Substitutions in a nanobody against a bacterial core-binding domain

The target is a bacterial core-binding (CB) domain-containing protein.

Target sequence: MRAFRSDVLGFDAWCRGRGEQTVPARPEAIAAFLKDRGEKGAAPTWLARRKASLAKLHRLCRLPDPTVDDLVKLTLAALRREKGVAQKQAQP

Starting nanobody, numbered sequentially along the chain: QVQLQESGGGLVQAGGSLRLSCVASGRTSDLGIVVWFRQAPGKERKFVAAIIFTLIYYAESVKGRFTISRDNAKNTVHLQMNSLKPEDTAVYYCHSILDEDNPEYWGKGTQVTVSS

Folding the sequences together gives this model.
Amino acid sequence: MRAFRSDVLGFDAWCRGRGEQTVPARPEAIAAFLKDRGEKGAAPTWLARRKASLAKLHRLCRLPDPTVDDLVKLTLAALRREKGVAQKQAQP
Amino acid sequence: QVQLQESGGGLVQAGGSLRLSCVASGRTSDLGIVVWFRQAPGKERKFVAAIIFTLIYYAESVKGRFTISRDNAKNTVHLQMNSLKPEDTAVYYCHSILDEDNPEYWGKGTQVTVSS
């Protein structure tokens, strides 16, 4: 409940800085958001929760869910691979 | 028991205005999330406007003409509809989720008819 509110407000703030709308969100905007936060150190579980919250937001509005788009899915998969490689390199 | 009640619909000429209200009755304390939908005859319910915590969103077709607001003291959400067009003719529904774990609440709808 508080996590959902925080996730929505955080994404909205990011969208306002880039001229994007939060609802309905473009899959490209969601992918860019996740990539930005991932590159700044957000863990895959943190990113997955944000994706889930944005899916819930669209369901509440009875709008198509943009997070099911392959662009969003592939972005998360790529970020998970990057973090796995970076963790191994940081642990010698 | 929680019930939502829409009011403020009616017949109005194109260019006119109406103000819809969504009131929760029963023992709810909070309309933190309220979404307005509308359904024209033979069509699906479509998103119109939402107030989600402190955030407000509009469908593109109503942006600049409709305004959603909350009166926390009265536990009421309003939809001010200006510059109405025949295309706005529909039954308008308010919808609320009071928290993550409970059922969705819908009103019975209020008819808005805009004549040309």
């Amino acid at each position: 409940m508080r996590a959902f509110r925080s996730d929505v407000l955080g994404f909205d703030a990011w969208c306002r800085g880039r001229g994007e709308q939060t609802v309905p969100a473009r899959p490209e905007a969601i992918a860019a958001f996740l990539k930005d936060r991932g590159e700044k150190g957000a863990a895959p579980t943190w990113l997955a929760r944000r994706k889930a919250s944005l899916a819930k937001l669209h369901r509440l509005c009875r709008l198509p869910d943009p997070t099911v788009d392959d662009l969003v899915k592939l972005t998360l998969a790529a970020l998970r691979r990057e973090k796995g490689v970076a963790q191994k390199q940081a642990q010698p | 028991q929680v019930q939502l009640q829409e009011s403020g619909g009616g017949l109005v000429q194109a260019g006119g205005s109406l103000r819809l209200s969504c009131v929760a009755s029963g023992r709810t304390s909070d309309l933190g999330i309220v979404v307005w939908f509308r359904q024209a005859p033979g069509k699906e319910r479509k998103f119109v406007a939402a107030i989600i915590f402190t955030l407000i969103y509009y469908a593109e077709s109503v942006k600049g003409r409709f305004t959603i607001s909350r009166d926390n003291a009265k536990n009421t959400v309003h939809l001010q509809m200006n510059s109405l067009k025949p295309e706005d003719t529909a039954v308008y529904y308010c919808h609320s989720i009071l928290d993550e774990d409970n059922p969705e609440y819908w009103g019975k709808g209020t008819q808005v008819t805009v004549s040309s």

All structures and binding effects here are computed, and none is measured.

Mutant 1. The binder changes alanine 50 to valine, isoleucine 97 to valine and glutamate 100 to histidine. Ala50 has no stable partner, Ile97 rests on target Leu60, and Glu100 engages target Met1 and Lys56. Introducing these substitutions is predicted to leave binding intact, so the starting nanobody remains the parent sequence. Val50 grazes the target, Val97 keeps the packing and His100 disengages, suggesting that Glu100 is dispensable here.

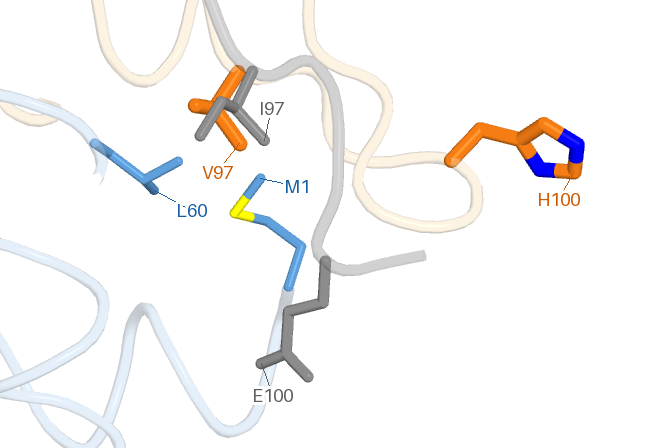
Glutamate 100 to histidine and isoleucine 97 to valine near target Met1 and Leu60, with old side chains gray, new ones orange and target residues blue. The close-ups each come from a single predicted structure, whose polar contacts are dashed; the discussion ignores those that don't recur across predictions.

Mutant 2. The substitutions are phenylalanine 53 to leucine, leucine 55 to methionine and glutamate 100 to arginine. Phe53 lies against target Phe4 and Arg5, Leu55 against target Leu9 and Asp12, and Glu100 pairs with target Lys56. The prediction is that the trio weakens binding. No reliable bound structure emerges, leaving the cause open.

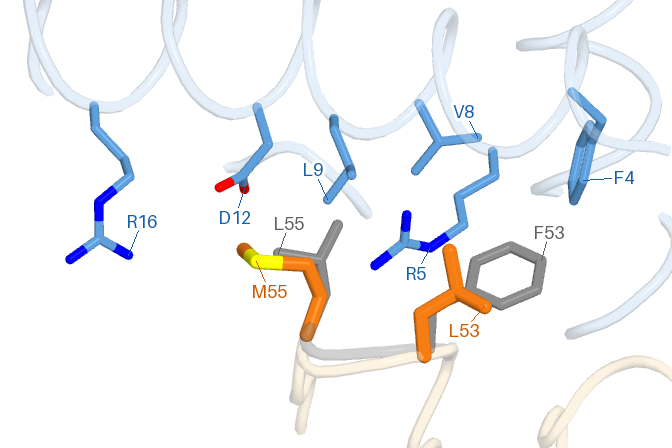
Leucine 55 to methionine and phenylalanine 53 to leucine, overlaid on the parent pose near target Phe4, Arg5, Leu9 and Asp12.

Mutant 3. This mutant changes valine 35 to serine and tyrosine 57 to arginine. Val35 touches target Cys61, while Tyr57 hydrogen-bonds to target Asp12 and covers target Thr22 and Val23. With both in place, predicted binding stays level, and neither is kept. Ser35 loses contact and Arg57 only brushes target Val23, so the contacts do not explain the tolerance.

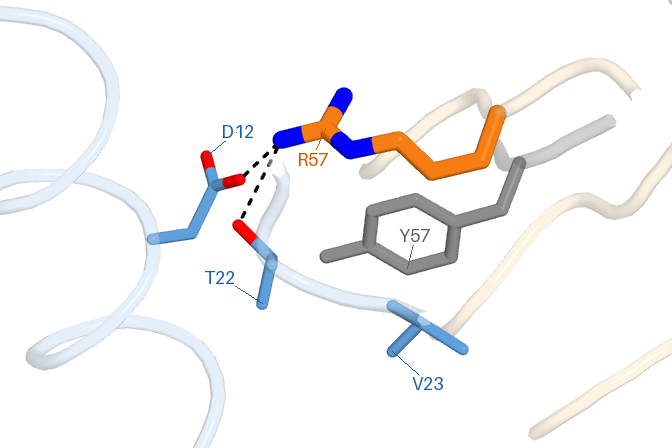
Tyrosine 57 to arginine beside target Asp12, Thr22 and Val23.

Mutant 4. Changing glutamate 100 to tryptophan removes a salt bridge to target Lys56 and a hydrogen bond to the backbone of target Met1. The substitution leaves modelled binding about unchanged and is not retained. Trp100 lies against target Met1, Phe4 and Lys56, so new packing may offset the lost polar interactions.

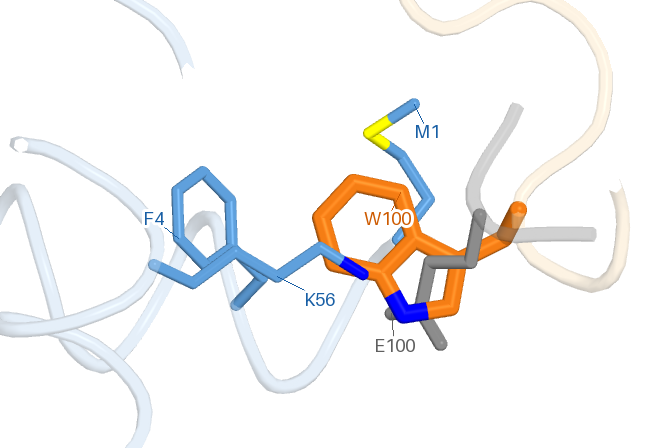
Glutamate 100 to tryptophan beside target Met1, Phe4 and Lys56.

Mutant 5. Changing tyrosine 57 to phenylalanine removes the hydroxyl from a residue that hydrogen-bonds to target Asp12. Adding this substitution is expected to make binding tighter, and the mutant becomes the parent sequence. The ring still covers target Thr22 and Val23, although Val35 and Glu100 lose some packing. Perhaps the hydrogen bond does not repay the cost of stripping water from the hydroxyl.

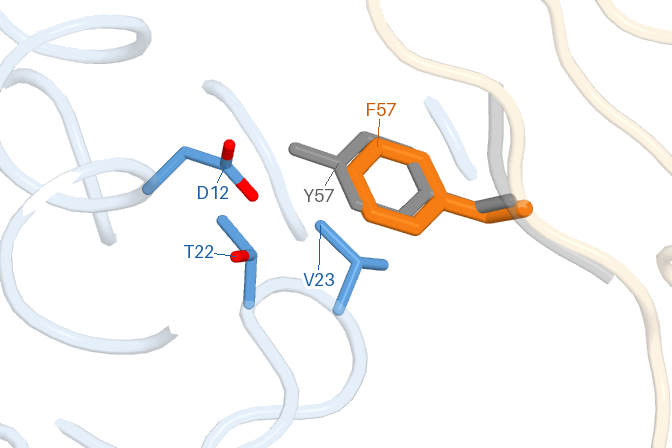
Tyrosine 57 to phenylalanine beside target Asp12, Thr22 and Val23.

Mutant 6. The substitutions are threonine 54 to glycine, phenylalanine 57 to leucine and glutamate 104 to leucine. Thr54 skims target Arg5 and Leu9, Phe57 covers target Thr22 and Val23, and Glu104 pairs with target Arg62. What they produce is weaker predicted binding. Gly54 disengages, Leu57 keeps only target Val23, and Leu104 cannot form the salt bridge. Any of these losses could contribute.

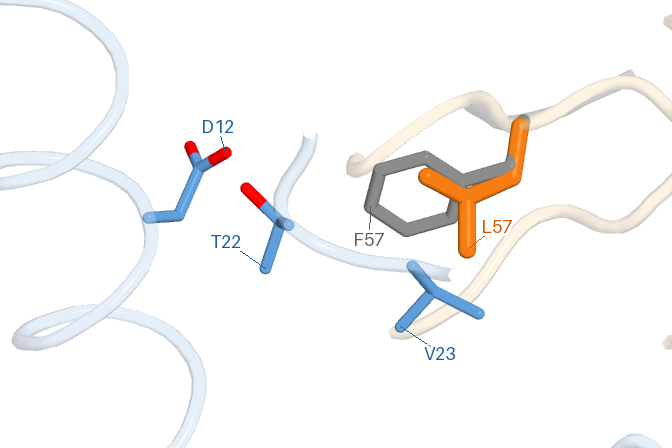
Phenylalanine 57 to leucine beside target Asp12, Thr22 and Val23.

Mutant 7. The binder changes phenylalanine 53 to tyrosine, beside target Phe4 and Arg5, and glutamate 100 to arginine, opposite target Lys56. Introducing the pair is predicted to lower binding. Tyr53 preserves the ring contacts, while Arg100 only grazes target Met1. A poorly accommodated hydroxyl or the charge reversal near a lysine may be responsible.

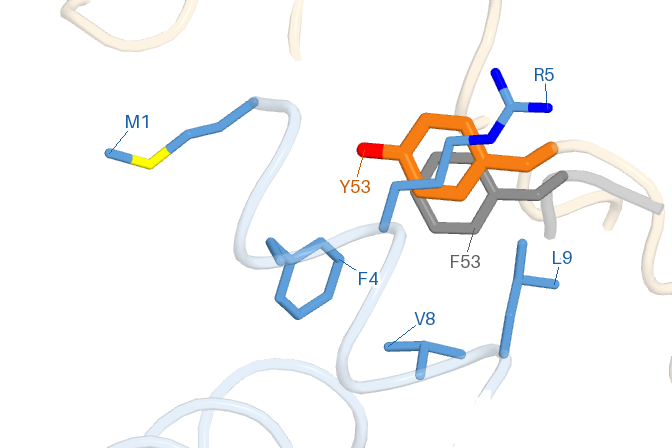
Phenylalanine 53 to tyrosine near target Phe4, Arg5, Val8 and Leu9.

Mutant 8. This mutant combines phenylalanine 53 to tyrosine with leucine 55 to tyrosine. The old residues cover target Phe4, Arg5, Leu9 and Asp12 along a helix. The expectation is that the pair greatly weakens binding. The binder cannot be placed with confidence, so crowding by the larger side chains is only a possibility.

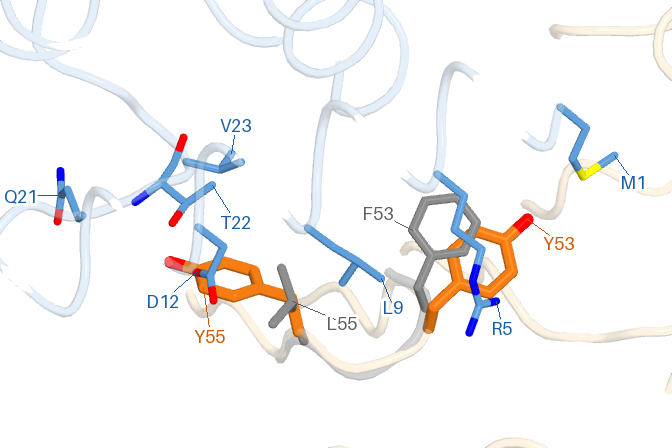
Phenylalanine 53 and leucine 55 to tyrosine, overlaid on the parent pose near target Arg5, Leu9, Asp12 and Thr22.

Mutant 9. Here leucine 55 to tyrosine accompanies leucine 98 to methionine. Leu55 sits against target Leu9 and Asp12, whereas Leu98 hardly reaches target Met1. With both in place, computed binding falls sharply, and the pose is uncertain. Tyr55 is shared with the previous mutant, making it the likelier cause, though it is not tested alone.

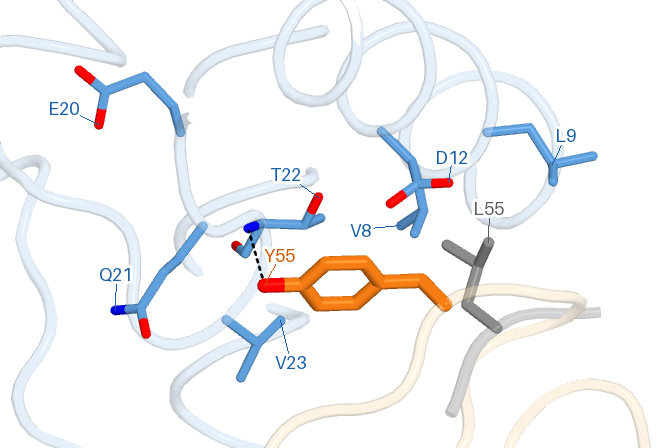
Leucine 55 to tyrosine near target Val8, Leu9, Asp12 and Thr22.

Mutant 10. The substitutions are aspartate 30 to asparagine and isoleucine 33 to arginine. In this parent sequence, Asp30 has no lasting contact and Ile33 meets target Phe4. The pair weakens predicted binding. Asn30 stays unengaged and Arg33 only skims target Leu60, although Val35 regains target Cys61. A charged side chain probably suits this nonpolar patch poorly.

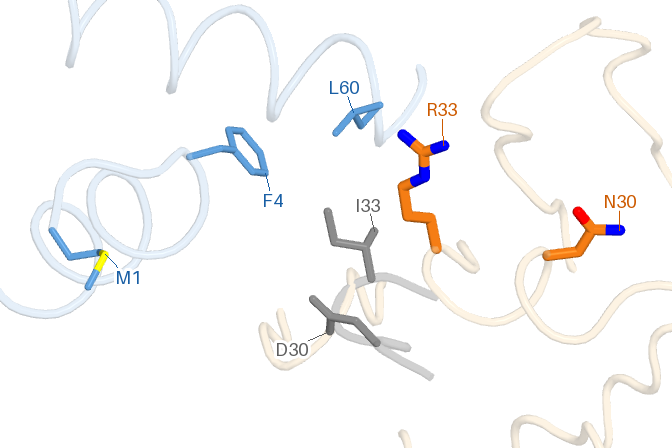
Isoleucine 33 to arginine and aspartate 30 to asparagine, with target Met1, Phe4 and Leu60.

Mutant 11. Changing leucine 98 to tryptophan enlarges a binder residue that just brushes target Met1. Adding it is expected to make binding no different, and the parent sequence stands. Trp98 finds no consistent partner, so its extra surface apparently goes unused.

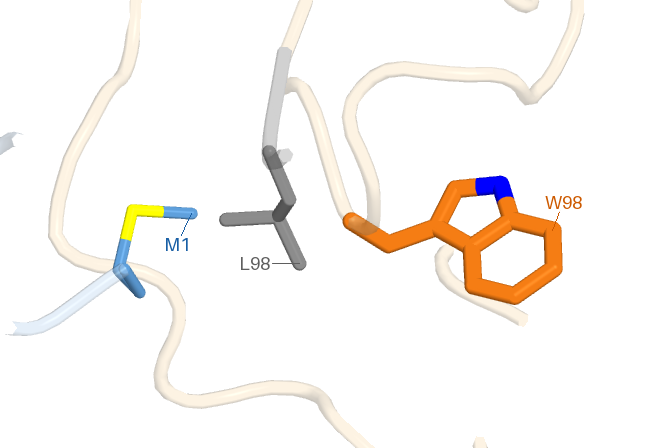
Leucine 98 to tryptophan near target Met1.

Mutant 12. The binder changes aspartate 30 to arginine, phenylalanine 57 to tyrosine and isoleucine 97 to leucine. Asp30 is unengaged, Phe57 covers target Thr22 and Val23, and Ile97 touches target Leu60. What the three produce is far weaker modelled binding. Arg30 remains free, Leu97 keeps the packing, and Tyr57 adds hydrogen bonds to target Asp12 and Thr22. These contacts do not explain the drop, a reminder that extra hydrogen bonds need not help.

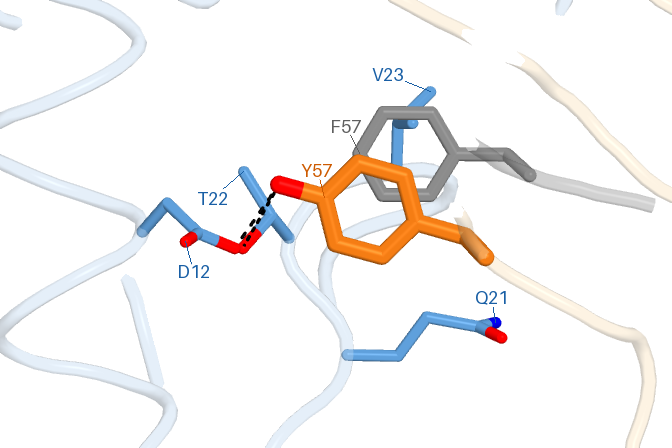
Phenylalanine 57 to tyrosine beside target Asp12, Gln21, Thr22 and Val23.

Mutant 13. The sole substitution is phenylalanine 53 to leucine, against target Phe4 and Arg5. Introducing it is predicted to lower binding severely. No dependable pose results, but the isolated change suggests that this site needs a broad, flat ring that leucine cannot supply.

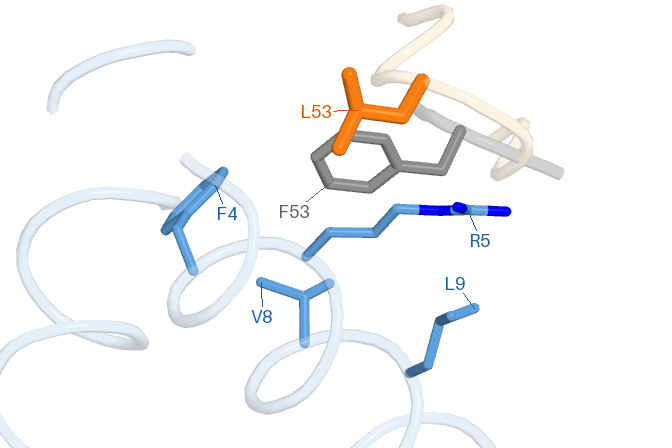
Phenylalanine 53 to leucine near target Phe4, Arg5, Val8 and Leu9.

Mutant 14. Changing phenylalanine 57 to lysine replaces the ring over target Thr22 and Val23. The prediction is that this greatly weakens binding, and the binder's placement is unresolved. Burying a charge may be costly, although arginine is tolerated in mutant 3, alongside another substitution and against a tyrosine parent.

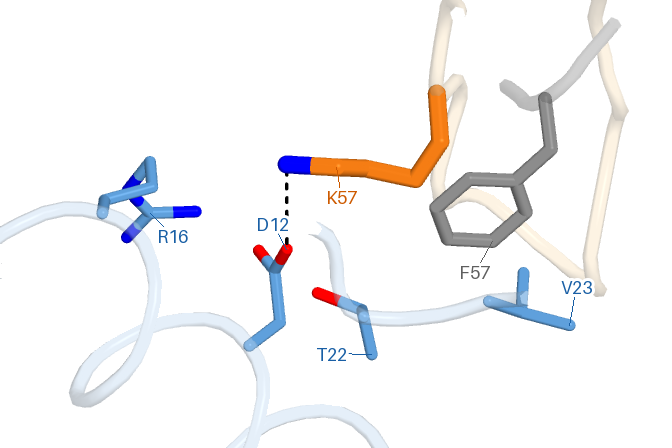
Phenylalanine 57 to lysine near target Asp12, Arg16, Thr22 and Val23.

Mutant 15. This mutant pairs phenylalanine 57 to valine with aspartate 99 to glutamate. Phe57 covers target Thr22 and Val23, and Asp99 grazes target Met1. With both in place, predicted binding rises, giving a new parent sequence. Val57 holds target Val23, Glu99 has no stable partner, and Leu55 leaves target Leu9 and Asp12. The contacts do not account for the gain, and neither substitution can be credited alone.

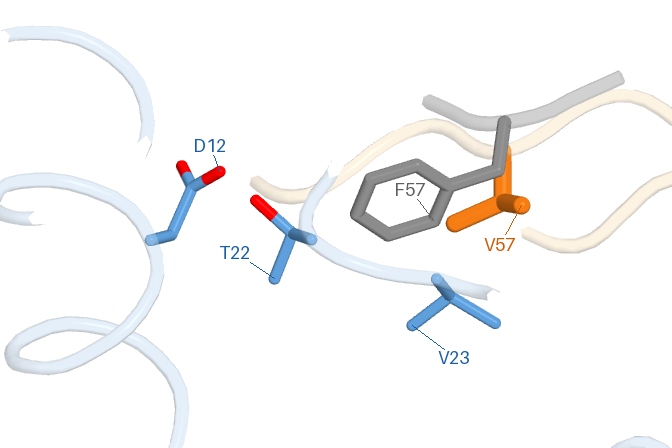
Phenylalanine 57 to valine beside target Asp12, Thr22 and Val23.

Mutant 16. Changing aspartate 101 to threonine alters a binder residue without lasting target contact. The substitution weakens computed binding. Thr101 is equally unengaged, so contacts offer no explanation, though losing negative charge might matter near this arginine-rich site.

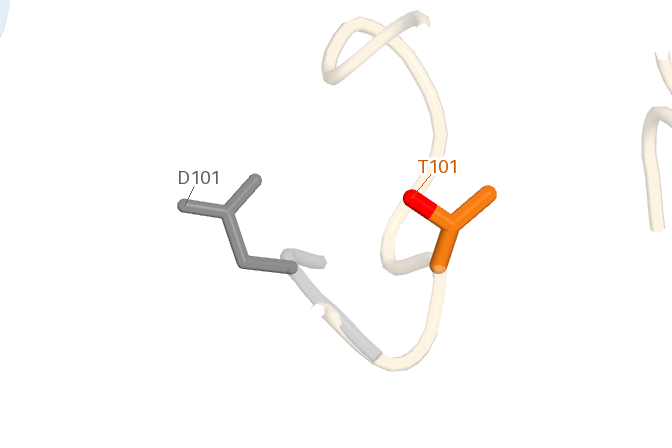
Aspartate 101 to threonine, with no target residue close enough to draw.

Mutant 17. The substitutions are threonine 28 to asparagine and leucine 55 to alanine. Thr28 has no regular partner, while Leu55 now rests on target Thr22. Adding them is expected to make binding much weaker. Neither new residue engages the target, and the binder shifts, gaining some contacts but pulling Phe37 and Phe47 off target Cys61 and Phe53 off target Phe4. Leucine's bulk may help seat the binder.

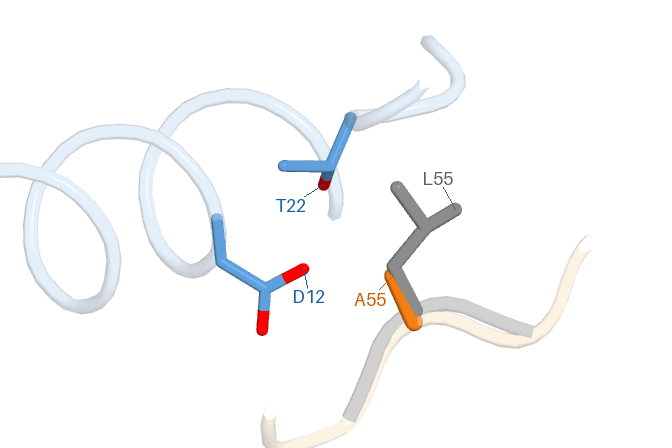
Leucine 55 to alanine near target Asp12 and Thr22, with the old binder overlaid on the new pose.

Mutant 18. The binder changes isoleucine 52 to glutamate, valine 57 to phenylalanine and isoleucine 97 to glutamate. The old residues touch target Leu57, Val23 and Leu60, respectively. What they produce is tighter predicted binding, and all three enter the parent sequence. In a shifted pose, Glu52 forms salt bridges with target Arg2 and Arg5, and Glu97 with target Arg2 and Lys56 while retaining target Leu60. Phe57 covers target Val8, Thr22 and Val23, Leu55 gains target Val8 and Leu9, and Phe53 leaves target Phe4. Matching the target's positive charges plausibly helps, but cannot be separated from the repacking.

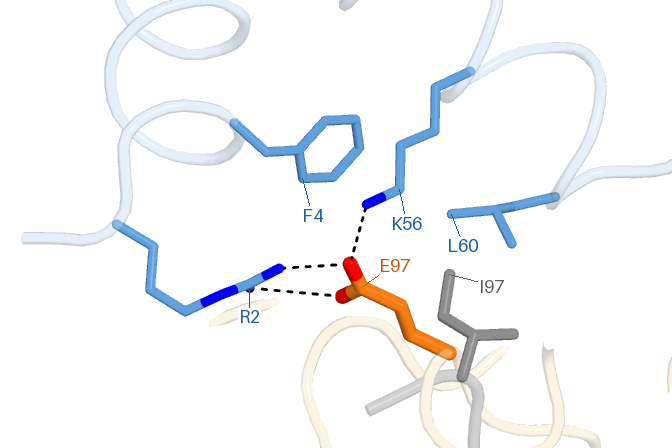
Isoleucine 97 to glutamate beside target Arg2, Phe4, Lys56 and Leu60.

Mutant 19. The substitutions are aspartate 30 to arginine, isoleucine 33 to tyrosine and phenylalanine 57 to tyrosine. Asp30 skims target Arg2 and Arg5, Ile33 meets target Leu60, and Phe57 covers target Val8, Thr22 and Val23. Introducing them is predicted to lower binding sharply. Without a trustworthy pose, charge repulsion, crowding and hydroxyl burial all remain possible causes.

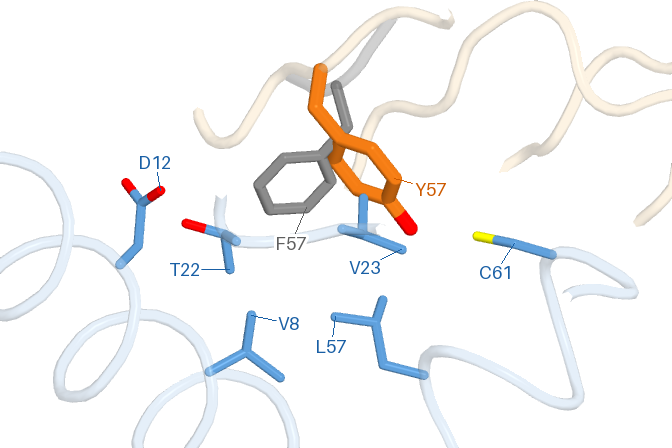
Phenylalanine 57 to tyrosine, overlaid on the parent pose near target Val8, Asp12, Thr22 and Val23.

The best design overall is mutant 18: QVQLQESGGGLVQAGGSLRLSCVASGRTSDLGIVVWFRQAPGKERKFVAAIEFTLIFYAESVKGRFTISRDNAKNTVHLQMNSLKPEDTAVYYCHSELEEDNPEYWGKGTQVTVSS

It differs from the start by Glu52, Phe57, Glu97 and Glu99. Its predicted binding is far better, and its interface is modelled with moderate confidence.

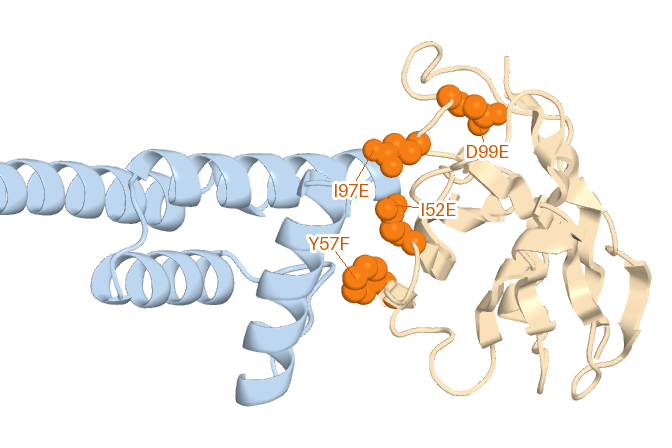
The final complex, with the target pale blue, the binder pale orange and side chains that differ from the start as orange spheres.

The predictions favor a binder that combines nonpolar packing with acidic side chains facing the target's basic residues. Glu52 and Glu97 meet target Arg2, Arg5 and Lys56, while Glu100, replaceable in the starting design, pairs with target Arg59. Binder Ile33, Val35, Phe37 and Phe47 cover the target from Leu60 to Leu63, although the two framework phenylalanines are never varied.

In the binder's CDR2, the predictions favor phenylalanine at 53 against target Arg5, a medium-sized leucine at 55 against target Val8, Leu9 and Asp12, and a nonpolar residue at 57 against target Val23, either phenylalanine or, in one combination, valine. Single substitutions argue against leucine at 53, lysine or tyrosine at 57, and threonine at 101. With less certainty, because the evidence comes from combined substitutions, the predictions also favor avoiding tyrosine or alanine at 55, arginine or tyrosine at 33, and arginine at 30.